Fitting antibody loops to the aromatic and charged surface of a Bacillaceae protein

A site that mixes aromatic rings with charges of both signs poses a chemical problem: a binder must cover the nonpolar surface while finding partners for the polar groups it removes from water. An antibody Fv faced such a site on a Bacillaceae protein of unknown function. All structures and binding effects described here, however plausible, were predicted rather than measured.

The target sequence was: MKIRITEGRGWYTDKVGEVFDVVGRWGSHKYIVNNNGDTENYFVSDGYCEIVDESNSEADAINSPQHYTNGRFETIEIIEEITKGYDNGYVSYCVGNALKYLARAPYKHGEPTEDLRKAAKYIEFAIEHLAKEGE

The starting antibody, and first template, was: VH: QVHLQQSGAELMKPGASVKISCKATGYSIIDYAMEWVKQRPGHGLEWLGEILLLYNVRHYNEKFKGKATFTTDTSSNTAYMQLSSLTSEDSAVYYCSRRDSETGDAYWGQGTSVTVSS VL: DIVMTQATPSIPVTPGESVSISCRSNKSVQSKSGTDYLYWFLQRPGQSPRLLIFRASNRASGVPDRFSGSGSGTAFTLRISRVEAADVGIYFCLQDYDTPNTFGAGTKLELK

Backbone model:
């Protein structure tokens, strides 16, 4: 999905007519864009831009799986079983949150990438914490 | 059961720096934006900015860039705001807040008073 | 920046009266989907702000139905019917449509 700036504001004051790739949403009213990897200047309110490429804007609704067998684990039971294998409480916490987002990702309308990104971030924090302890 | 507990009052000299803490309980600071708000007597409320780790987001109000810096310690579930090069205009009560633009959820810390004296 | 204006700094009231508090913005706070990112807070002396209304017209949890929000785009109103002594304090509007988020200067509600 791509947007074009239609009204200059803040960091995009001089960028009317420029096109950016949308990489996410902040609430329902702002786009998160790739501004050449800029870590501070990447939000655009929807009233100051227009959609110029709707690729991935029509993502299908993700339906919940139907229950079709008895004995299927609930998400919380799977999280509990996996996380109890970690001795470090912070690492266990990060893994639990990652599992939550992985389980939720297929059922979020138009936003599976966001939940996958959330899961990846928690895994990153867990790895960073383990690296510090190993030192 | 969401709660934001801020650090205590600070009496500071001009030119110093101060770091205010905001400890979150009942949720992970990785998942939700933390906002910071300044209130001076007679000047109302000013939004300083926000941080959301999940998207590696830091939004500063341009007025406070270079004055305020947001950091976190994820292992203690604590957000921090540092104010640098303090002047009398930095004397205020500072709040941390978790607020969602789409829902009616709003949680505020109790406020931290910073007093800058000569 | 979007400037939020509360033209009336103070409103004296008698308990049981109804009152309206106005907030205007110099630019629209309405998204393309038609949602107004306008919020109302009450701050009592010595306390943190309390959210009353989110997205112009929705009451936050635990807020009595005598509080109502209305308006769209650039002009908004908070109405308080049957004012009680506990309603005294400073009422702020906030926009969260465009960065930086900005507050109105506040309207103090005081007993006559």
């Amino acid at each position: 999905m791509k947007i074009r700036i239609t009204e200059g504001r803040g960091w995009y004051t001089d960028k009317v007519g420029e096109v950016f790739d949308v990489v996410g949403r902040w609430g329902s009213h702002k786009y998160i864009v790739n501004n050449n990897g800029d870590t501070e200047n990447y939000f655009v309110s929807d009233g100051y831009c227009e959609i110029v490429d709707e690729s991935n804007s029509e993502a299908d609704a993700i339906n919940s799986p139907q229950h079709y067998t008895n004995g299927r684990f609930e998400t919380i039971e799977i999280i509990e079983e996996i996380t109890k294998g970690y001795d470090n409480g912070y690492v266990s916490y990060c893994v639990g949150n990652a599992l939550k987002y992985l389980a939720r990702a297929p059922y979020k309308h138009g936003e599976p990438t966001e939940d996958l990104r959330k899961a990846a971030k928690y895994i990153e924090f867990a790895i960073e914490h383990l690296a510090k302890e190993g030192e | 059961q969401v709660h934001l507990q801020q650090s205590g009052a600070e009496l500071m000299k001009p030119g110093a720096s101060v770091k205010i803490s905001c400890k979150a309980t009942g949720y992970s600071i990785i998942d939700y934006a933390m906002e910071w708000v300044k209130q001076r007597p007679g000047h109302g409320l000013e939004w300083l900015g926000e941080i959301l780790l999940l998207y590696n987001v830091r939004h500063y109000n341009e007025k406070f860039k270079g004055k305020a810096t947001f950091t976190t310690d994820t292992s203690s579930n604590t957000a921090y705001m540092q104010l640098s090069s303090l002047t009398s205009e930095d004397s205020a009560v500072y709040y941390c807040s978790r607020r969602d633009s789409e829902t009616g959820d709003a949680y505020w810390g109790q406020g931290t008073s910073v007093t800058v004296s000569s | 920046d979007i400037v939020m204006t509360q033209a009336t700094p103070s409103i004296p009231v008698t308990p049981g009266e109804s009152v309206s508090i106005s907030c205007r913005s110099n630019k629209s706070v309405q998204s393309k989907s038609g949602t107004d990112y306008l919020y109302w807070f009450l701050q009592r002396p010595g306390q943190s702000p309390r959210l009353l209304i989110f997205r112009a017209s929705n009451r936050a949890s635990g807020v009595p139905d005598r509080f109502s929000g209305s308006g769209s785009g650039t002009a908004f109103t908070l109405r308080i019917s049957r004012v009680e002594a506990a309603d005294v304090g400073i009422y702020f509007c906030l926009q969260d449509y465009d960065t930086p988020n900005t507050f109105g200067a506040g309207t103090k509600l005081e007993l006559k």

Residues were numbered sequentially along each chain, not by an antibody convention. In the starting model, heavy Ala33, Leu52 and Val57 gathered around target Trp26, while light CDR3 lay against target Arg9, His29, Ser45 and Tyr48. Each trial was compared with the template, the best design up to that point.

The first trial put asparagine in place of heavy Asp31, in CDR1, and predicted affinity was essentially unchanged. The aspartate had hydrogen bonded to target Tyr101 and Tyr122, whereas the asparagine found no stable partner. The pose shifted, and heavy Ser28 lost its bonds to target Tyr93 and Tyr122. These contacts therefore seemed dispensable, and the template stayed as it was.

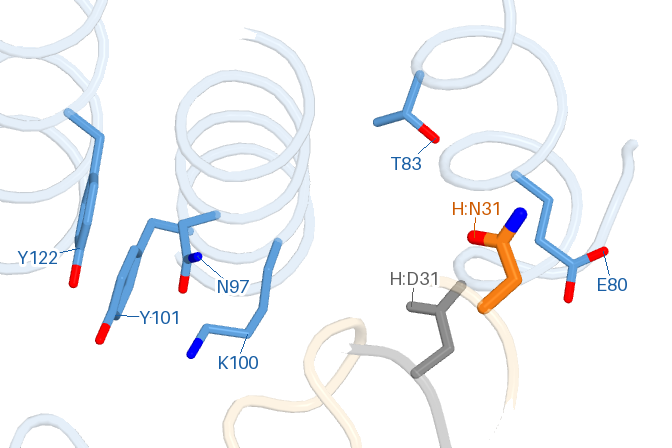
Asparagine in place of heavy Asp31 near target Tyr101 and Tyr122, with the old side chain gray, the new one orange and target residues blue. Throughout, dashed lines are the polar contacts of just the one model drawn; the description keeps to bonds found in a majority of the models.

Glutamate in place of heavy Asp31 ranked lower and was dropped. The longer acid also failed to hold the two target tyrosines, and heavy Tyr55 lost its packing against target Ile32. Since asparagine had given up the same hydrogen bonds without penalty, their loss alone did not explain the result.

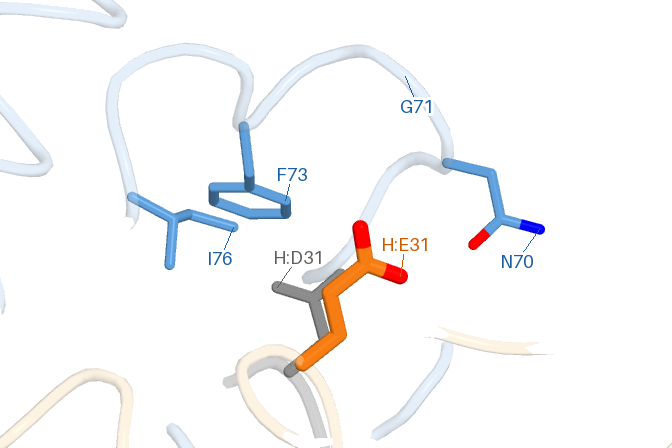
Glutamate in place of heavy Asp31, with the old binder laid onto the new pose near target Phe73 and Ile76.

Asparagine in place of heavy Asp31, together with glutamate in place of heavy Asn56 in CDR2, was predicted to strengthen binding. Asn56 had only grazed target Thr39 and Tyr42; in a shifted pose, Glu56 hydrogen bonded to target Tyr101 and Tyr122, while heavy Asn31 rested against target Glu80. A carboxylate accepts hydrogen bonds well from tyrosine hydroxyls. As Asn31 alone had been neutral, the gain probably came from Glu56 or from the pairing, and both changes entered the template.

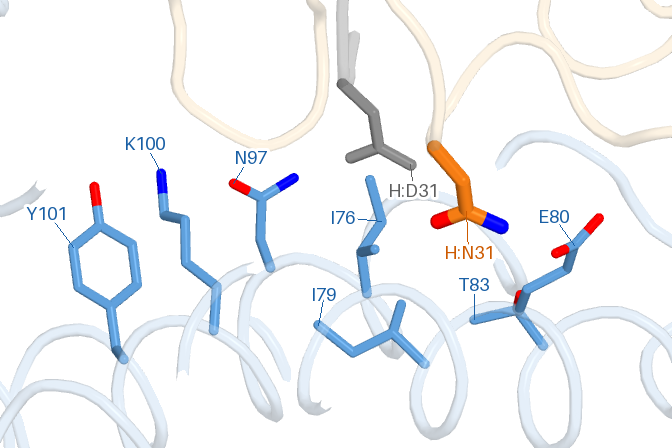
Asparagine in place of heavy Asp31 in the paired change, near target Glu80 and Tyr101.

With phenylalanine in place of heavy Tyr32, in CDR1, predicted affinity fell. The tyrosine had packed against target Glu80 and hydrogen bonded to it, but phenylalanine made no lasting contact and the pose moved. The hydroxyl presumably helped hold the ring beside the acid, and tyrosine was retained.

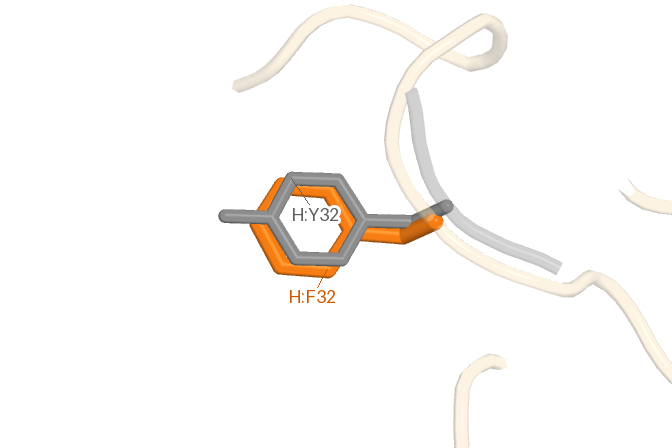
Phenylalanine in place of heavy Tyr32, with the old binder laid onto the new pose.

Asparagine in place of light Tyr37, in CDR1, was expected to give a weaker binder and was not kept. Tyrosine had hydrogen bonded to target Ser28 and leaned on target His29, which the shorter amide scarcely reached. As the pose shifted, light Ser31 gained contact with that histidine, but heavy Glu102 lost its bonds to target Ser28 and light Asp96 its salt bridge to target Lys30. The tyrosine thus appeared to support a network spanning both chains.

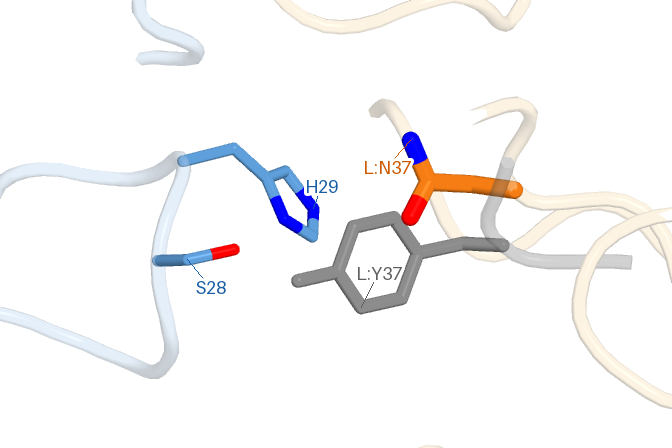
Asparagine in place of light Tyr37, beside target Ser28 and His29.

Glutamate in place of light Asp98, in CDR3, ranked higher and joined the template. Both acids formed a salt bridge with target Arg9 and packed against target Tyr48. Glutamate also lay along the arginine, and it exchanged a hydrogen bond to target Ser45 for one to Tyr48. The extra methylene probably let the same charge fit these partners more comfortably.

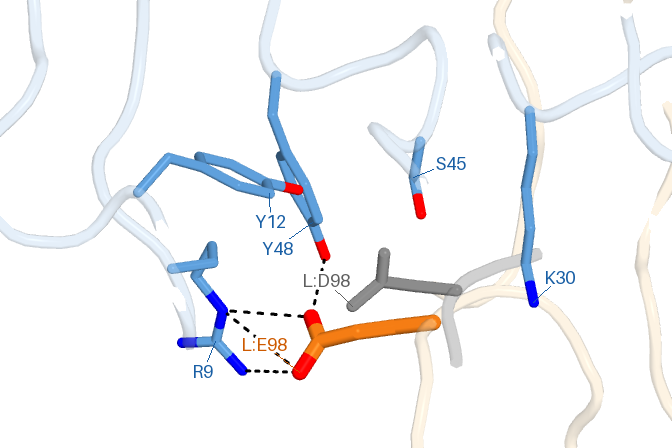
Glutamate in place of light Asp98, among target Arg9, Ser45 and Tyr48.

Valine in place of heavy Tyr55, in CDR2, ranked about level with the template and was not adopted. In this template the tyrosine only brushed target Asn41 and Lys100. Valine, in a shifted pose, packed against target Ile32 and Phe73 and bonded through its backbone to Asn41, while heavy Leu54 also reached Phe73. This new nonpolar contact may have compensated for the missing ring.

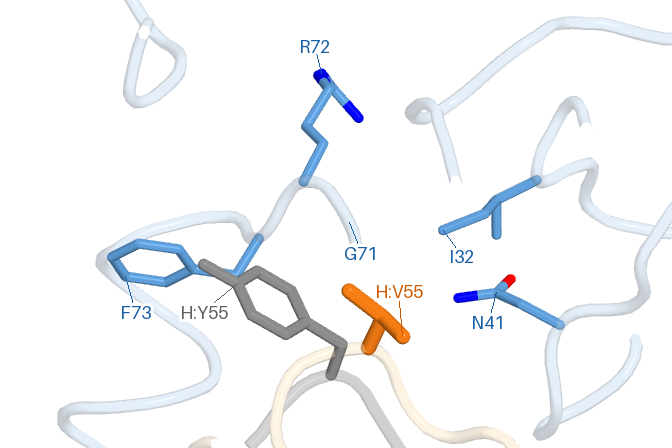
Valine in place of heavy Tyr55, with the old binder laid onto the new pose near target Ile32, Asn41 and Phe73.

Tyrosine in place of light Lys27 in CDR1, combined with asparagine in place of light Asp96 in CDR3, was predicted to weaken binding. The tyrosine hydrogen bonded to target Arg9 and removed a positive charge from its vicinity, but gave up the lysine's salt bridge to target Glu7. The asparagine kept a backbone bond to target His29 but lost the bridge to target Lys30. The lost ion pairs probably outweighed the gains, although neither change could be blamed separately. Both were discarded.

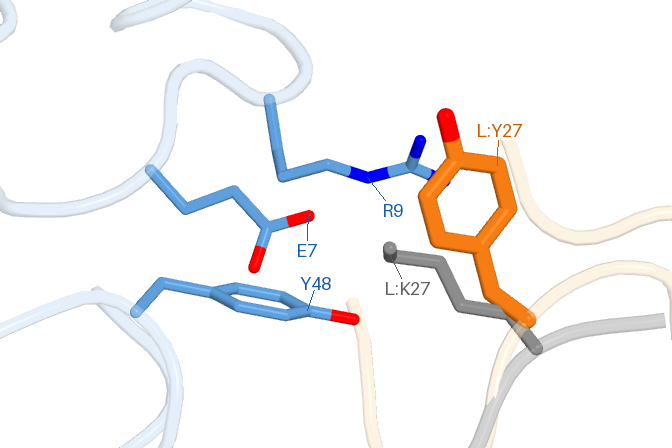
Tyrosine in place of light Lys27, near target Glu7, Arg9 and Tyr48.

Aspartate in place of heavy Leu52 and isoleucine in place of heavy Arg58, both in CDR2, together ranked far lower and were rejected. Leucine had rested on target Trp26, and arginine had made only glancing contact with target Glu40 and Asn41. The variant could not be placed reliably on the target. A carboxylate would be a poor partner for the face of an indole, but the loss of the arginine might also have mattered.

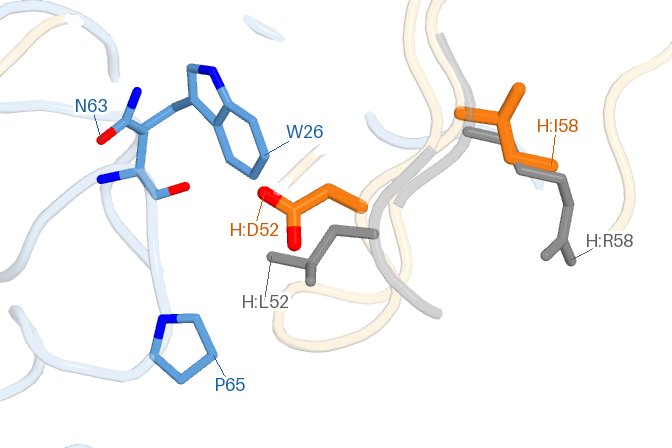
Aspartate in place of heavy Leu52 and isoleucine in place of heavy Arg58, laid onto the earlier pose with target Trp26, Asn63 and Pro65.

With glutamate in place of light Ser31, in CDR1, predicted affinity fell sharply. Serine had sat at the edge of contact with target His29 and Asp46, and no dependable pose emerged for the variant. A larger, negative side chain may have been crowded there or repelled by Asp46. Serine stayed.

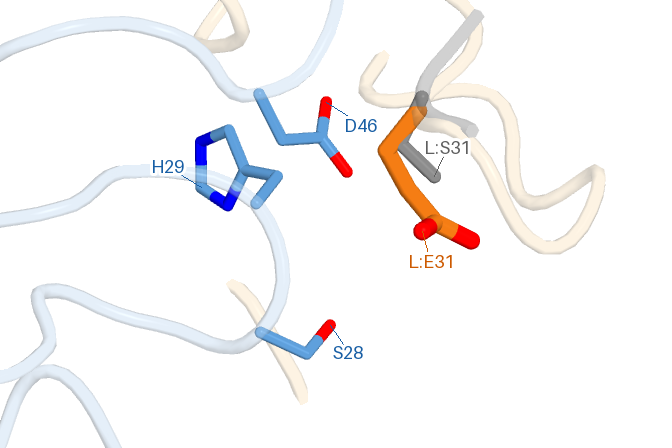
Glutamate in place of light Ser31, laid onto the earlier pose beside target His29 and Asp46.

Aspartate in place of heavy Ser28, in CDR1, ranked lower and was set aside. The pose shifted, but neither residue touched the target consistently, so the contacts offered no explanation.

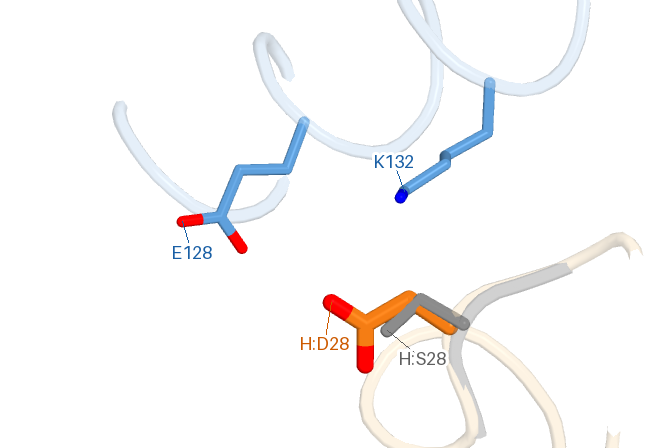
Aspartate in place of heavy Ser28, with the old binder laid onto the new pose near target Glu128 and Lys132.

With isoleucine in place of heavy Leu52, predicted affinity rose, and the change was carried forward. Isoleucine kept the packing against target Trp26 and extended it to target Phe43. Nearby, heavy His59 gained a hydrogen bond to the backbone of target Asn41 and contact with target Tyr42, although light Thr99 lost its bond to target Lys30. Because the two side chains are isomers, the benefit probably lay in shape, with the earlier branch better suited to this aromatic patch.

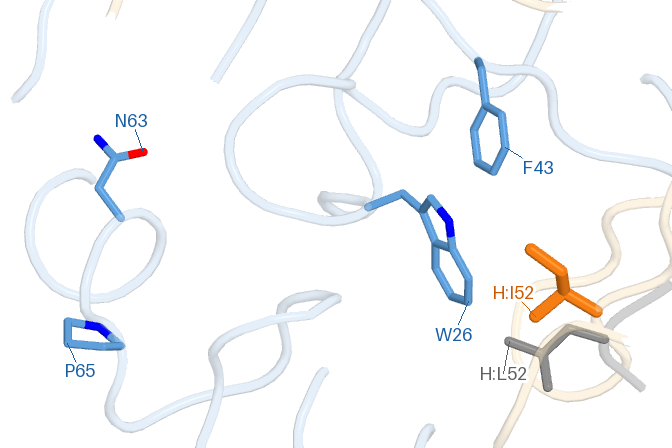
Isoleucine in place of heavy Leu52, beside target Trp26 and Phe43.

Alanine in place of heavy Tyr55 was expected to give a far weaker binder. In the current template the tyrosine was well engaged, packing against target Trp26, Ile32 and Tyr68, hydrogen bonding to the backbone of target Thr69 and using its own backbone to bond to target Asn41. The alanine variant yielded no trustworthy pose and was dropped. A methyl group probably offered too little nonpolar surface, whereas valine, on an earlier template, had offered enough.

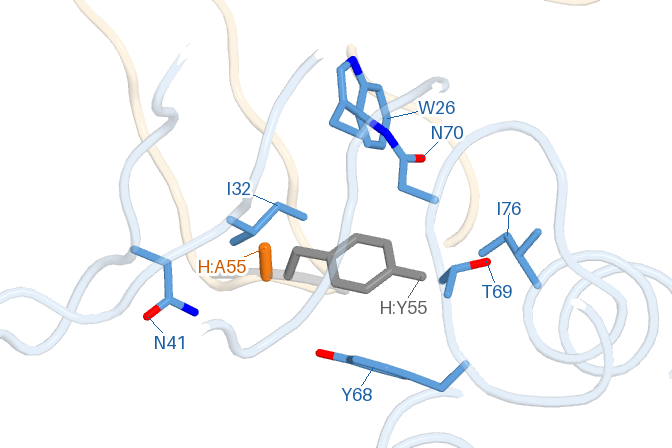
Alanine in place of heavy Tyr55, laid onto the earlier pose among target Trp26, Ile32 and Tyr68.

Glutamine in place of light Glu98 was predicted to weaken binding greatly, so glutamate remained. The acid had paired with target Arg9 and hydrogen bonded to target Tyr48; with the amide, the complex could not be modelled with confidence. Glutamine has nearly the same size and shape, which pointed to the negative charge, shared by aspartate and glutamate, as the important property.

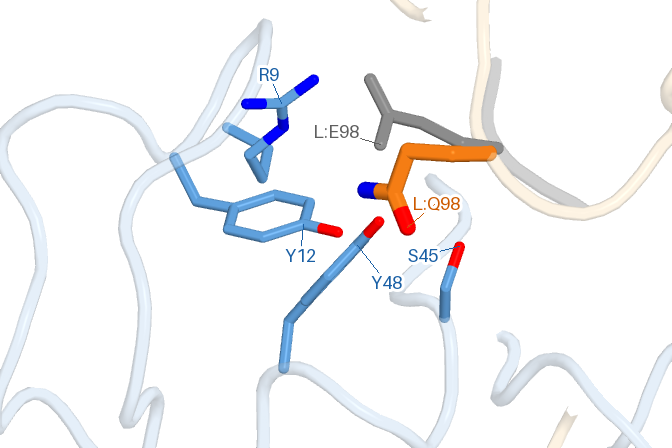
Glutamine in place of light Glu98, laid onto the earlier pose near target Arg9 and Tyr48.

Glutamate in place of heavy Tyr55 ranked far lower and was not kept. The pose shifted, and the glutamate left the tyrosine's partners to hydrogen bond with target Tyr12 and Ser45 and lie against target Phe43 and Val44. A charge was probably unwelcome on the nonpolar patch around target Ile32, and the new contacts apparently did not make up for leaving it.

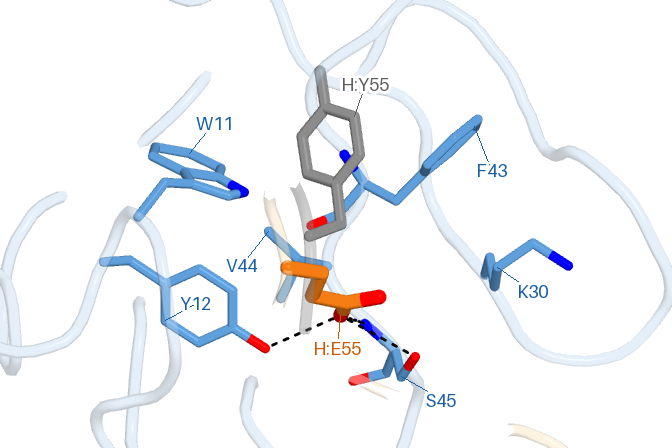
Glutamate in place of heavy Tyr55, with the old binder laid onto the new pose near target Tyr12, Phe43 and Ser45.

The best design overall carried asparagine in place of heavy Asp31, isoleucine in place of heavy Leu52, glutamate in place of heavy Asn56 and glutamate in place of light Asp98. It ranked far higher than the starting antibody, and its interface was predicted with confidence.

Its sequence was: VH: QVHLQQSGAELMKPGASVKISCKATGYSIINYAMEWVKQRPGHGLEWLGEIILLYEVRHYNEKFKGKATFTTDTSSNTAYMQLSSLTSEDSAVYYCSRRDSETGDAYWGQGTSVTVSS VL: DIVMTQATPSIPVTPGESVSISCRSNKSVQSKSGTDYLYWFLQRPGQSPRLLIFRASNRASGVPDRFSGSGSGTAFTLRISRVEAADVGIYFCLQDYETPNTFGAGTKLELK

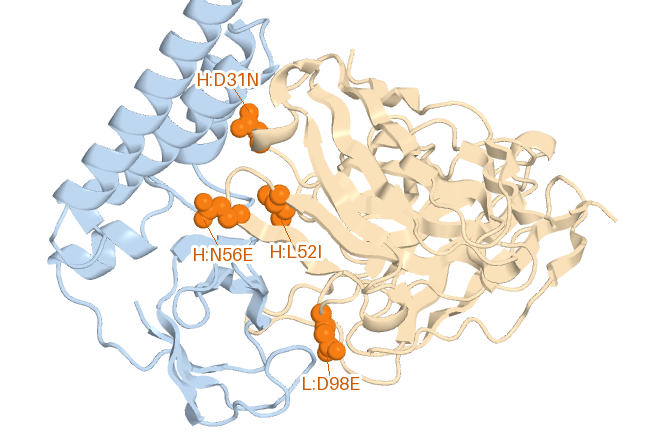
The whole final complex, with the target pale blue, the binder pale orange and the side chains that differ from the start as orange spheres.

Taken together, the predictions favored nonpolar side chains in heavy CDR2 against target Trp26, Ile32 and Phe43. Isoleucine suited heavy position 52, and position 55 appeared to need substantial hydrophobic surface, with tyrosine retained and valine tolerated earlier. Glutamate was favored at heavy position 56 alongside Asn31, but the reason remained uncertain: in the final model it made only a backbone bond to target Asn41, and Asn31 lay outside the interface.

On the light chain, the predictions favored an acid at position 98, preferably glutamate, facing target Arg9, and tyrosine at position 37 beside target Ser28 and His29. They also favored keeping light Lys27 and Asp96, tested only together, opposite target Glu7 and Lys30. They argued against alanine or glutamate at heavy position 55, glutamate at position 31 of either chain, aspartate at heavy position 28, and removing either the hydroxyl of heavy Tyr32 or the charge of light Glu98.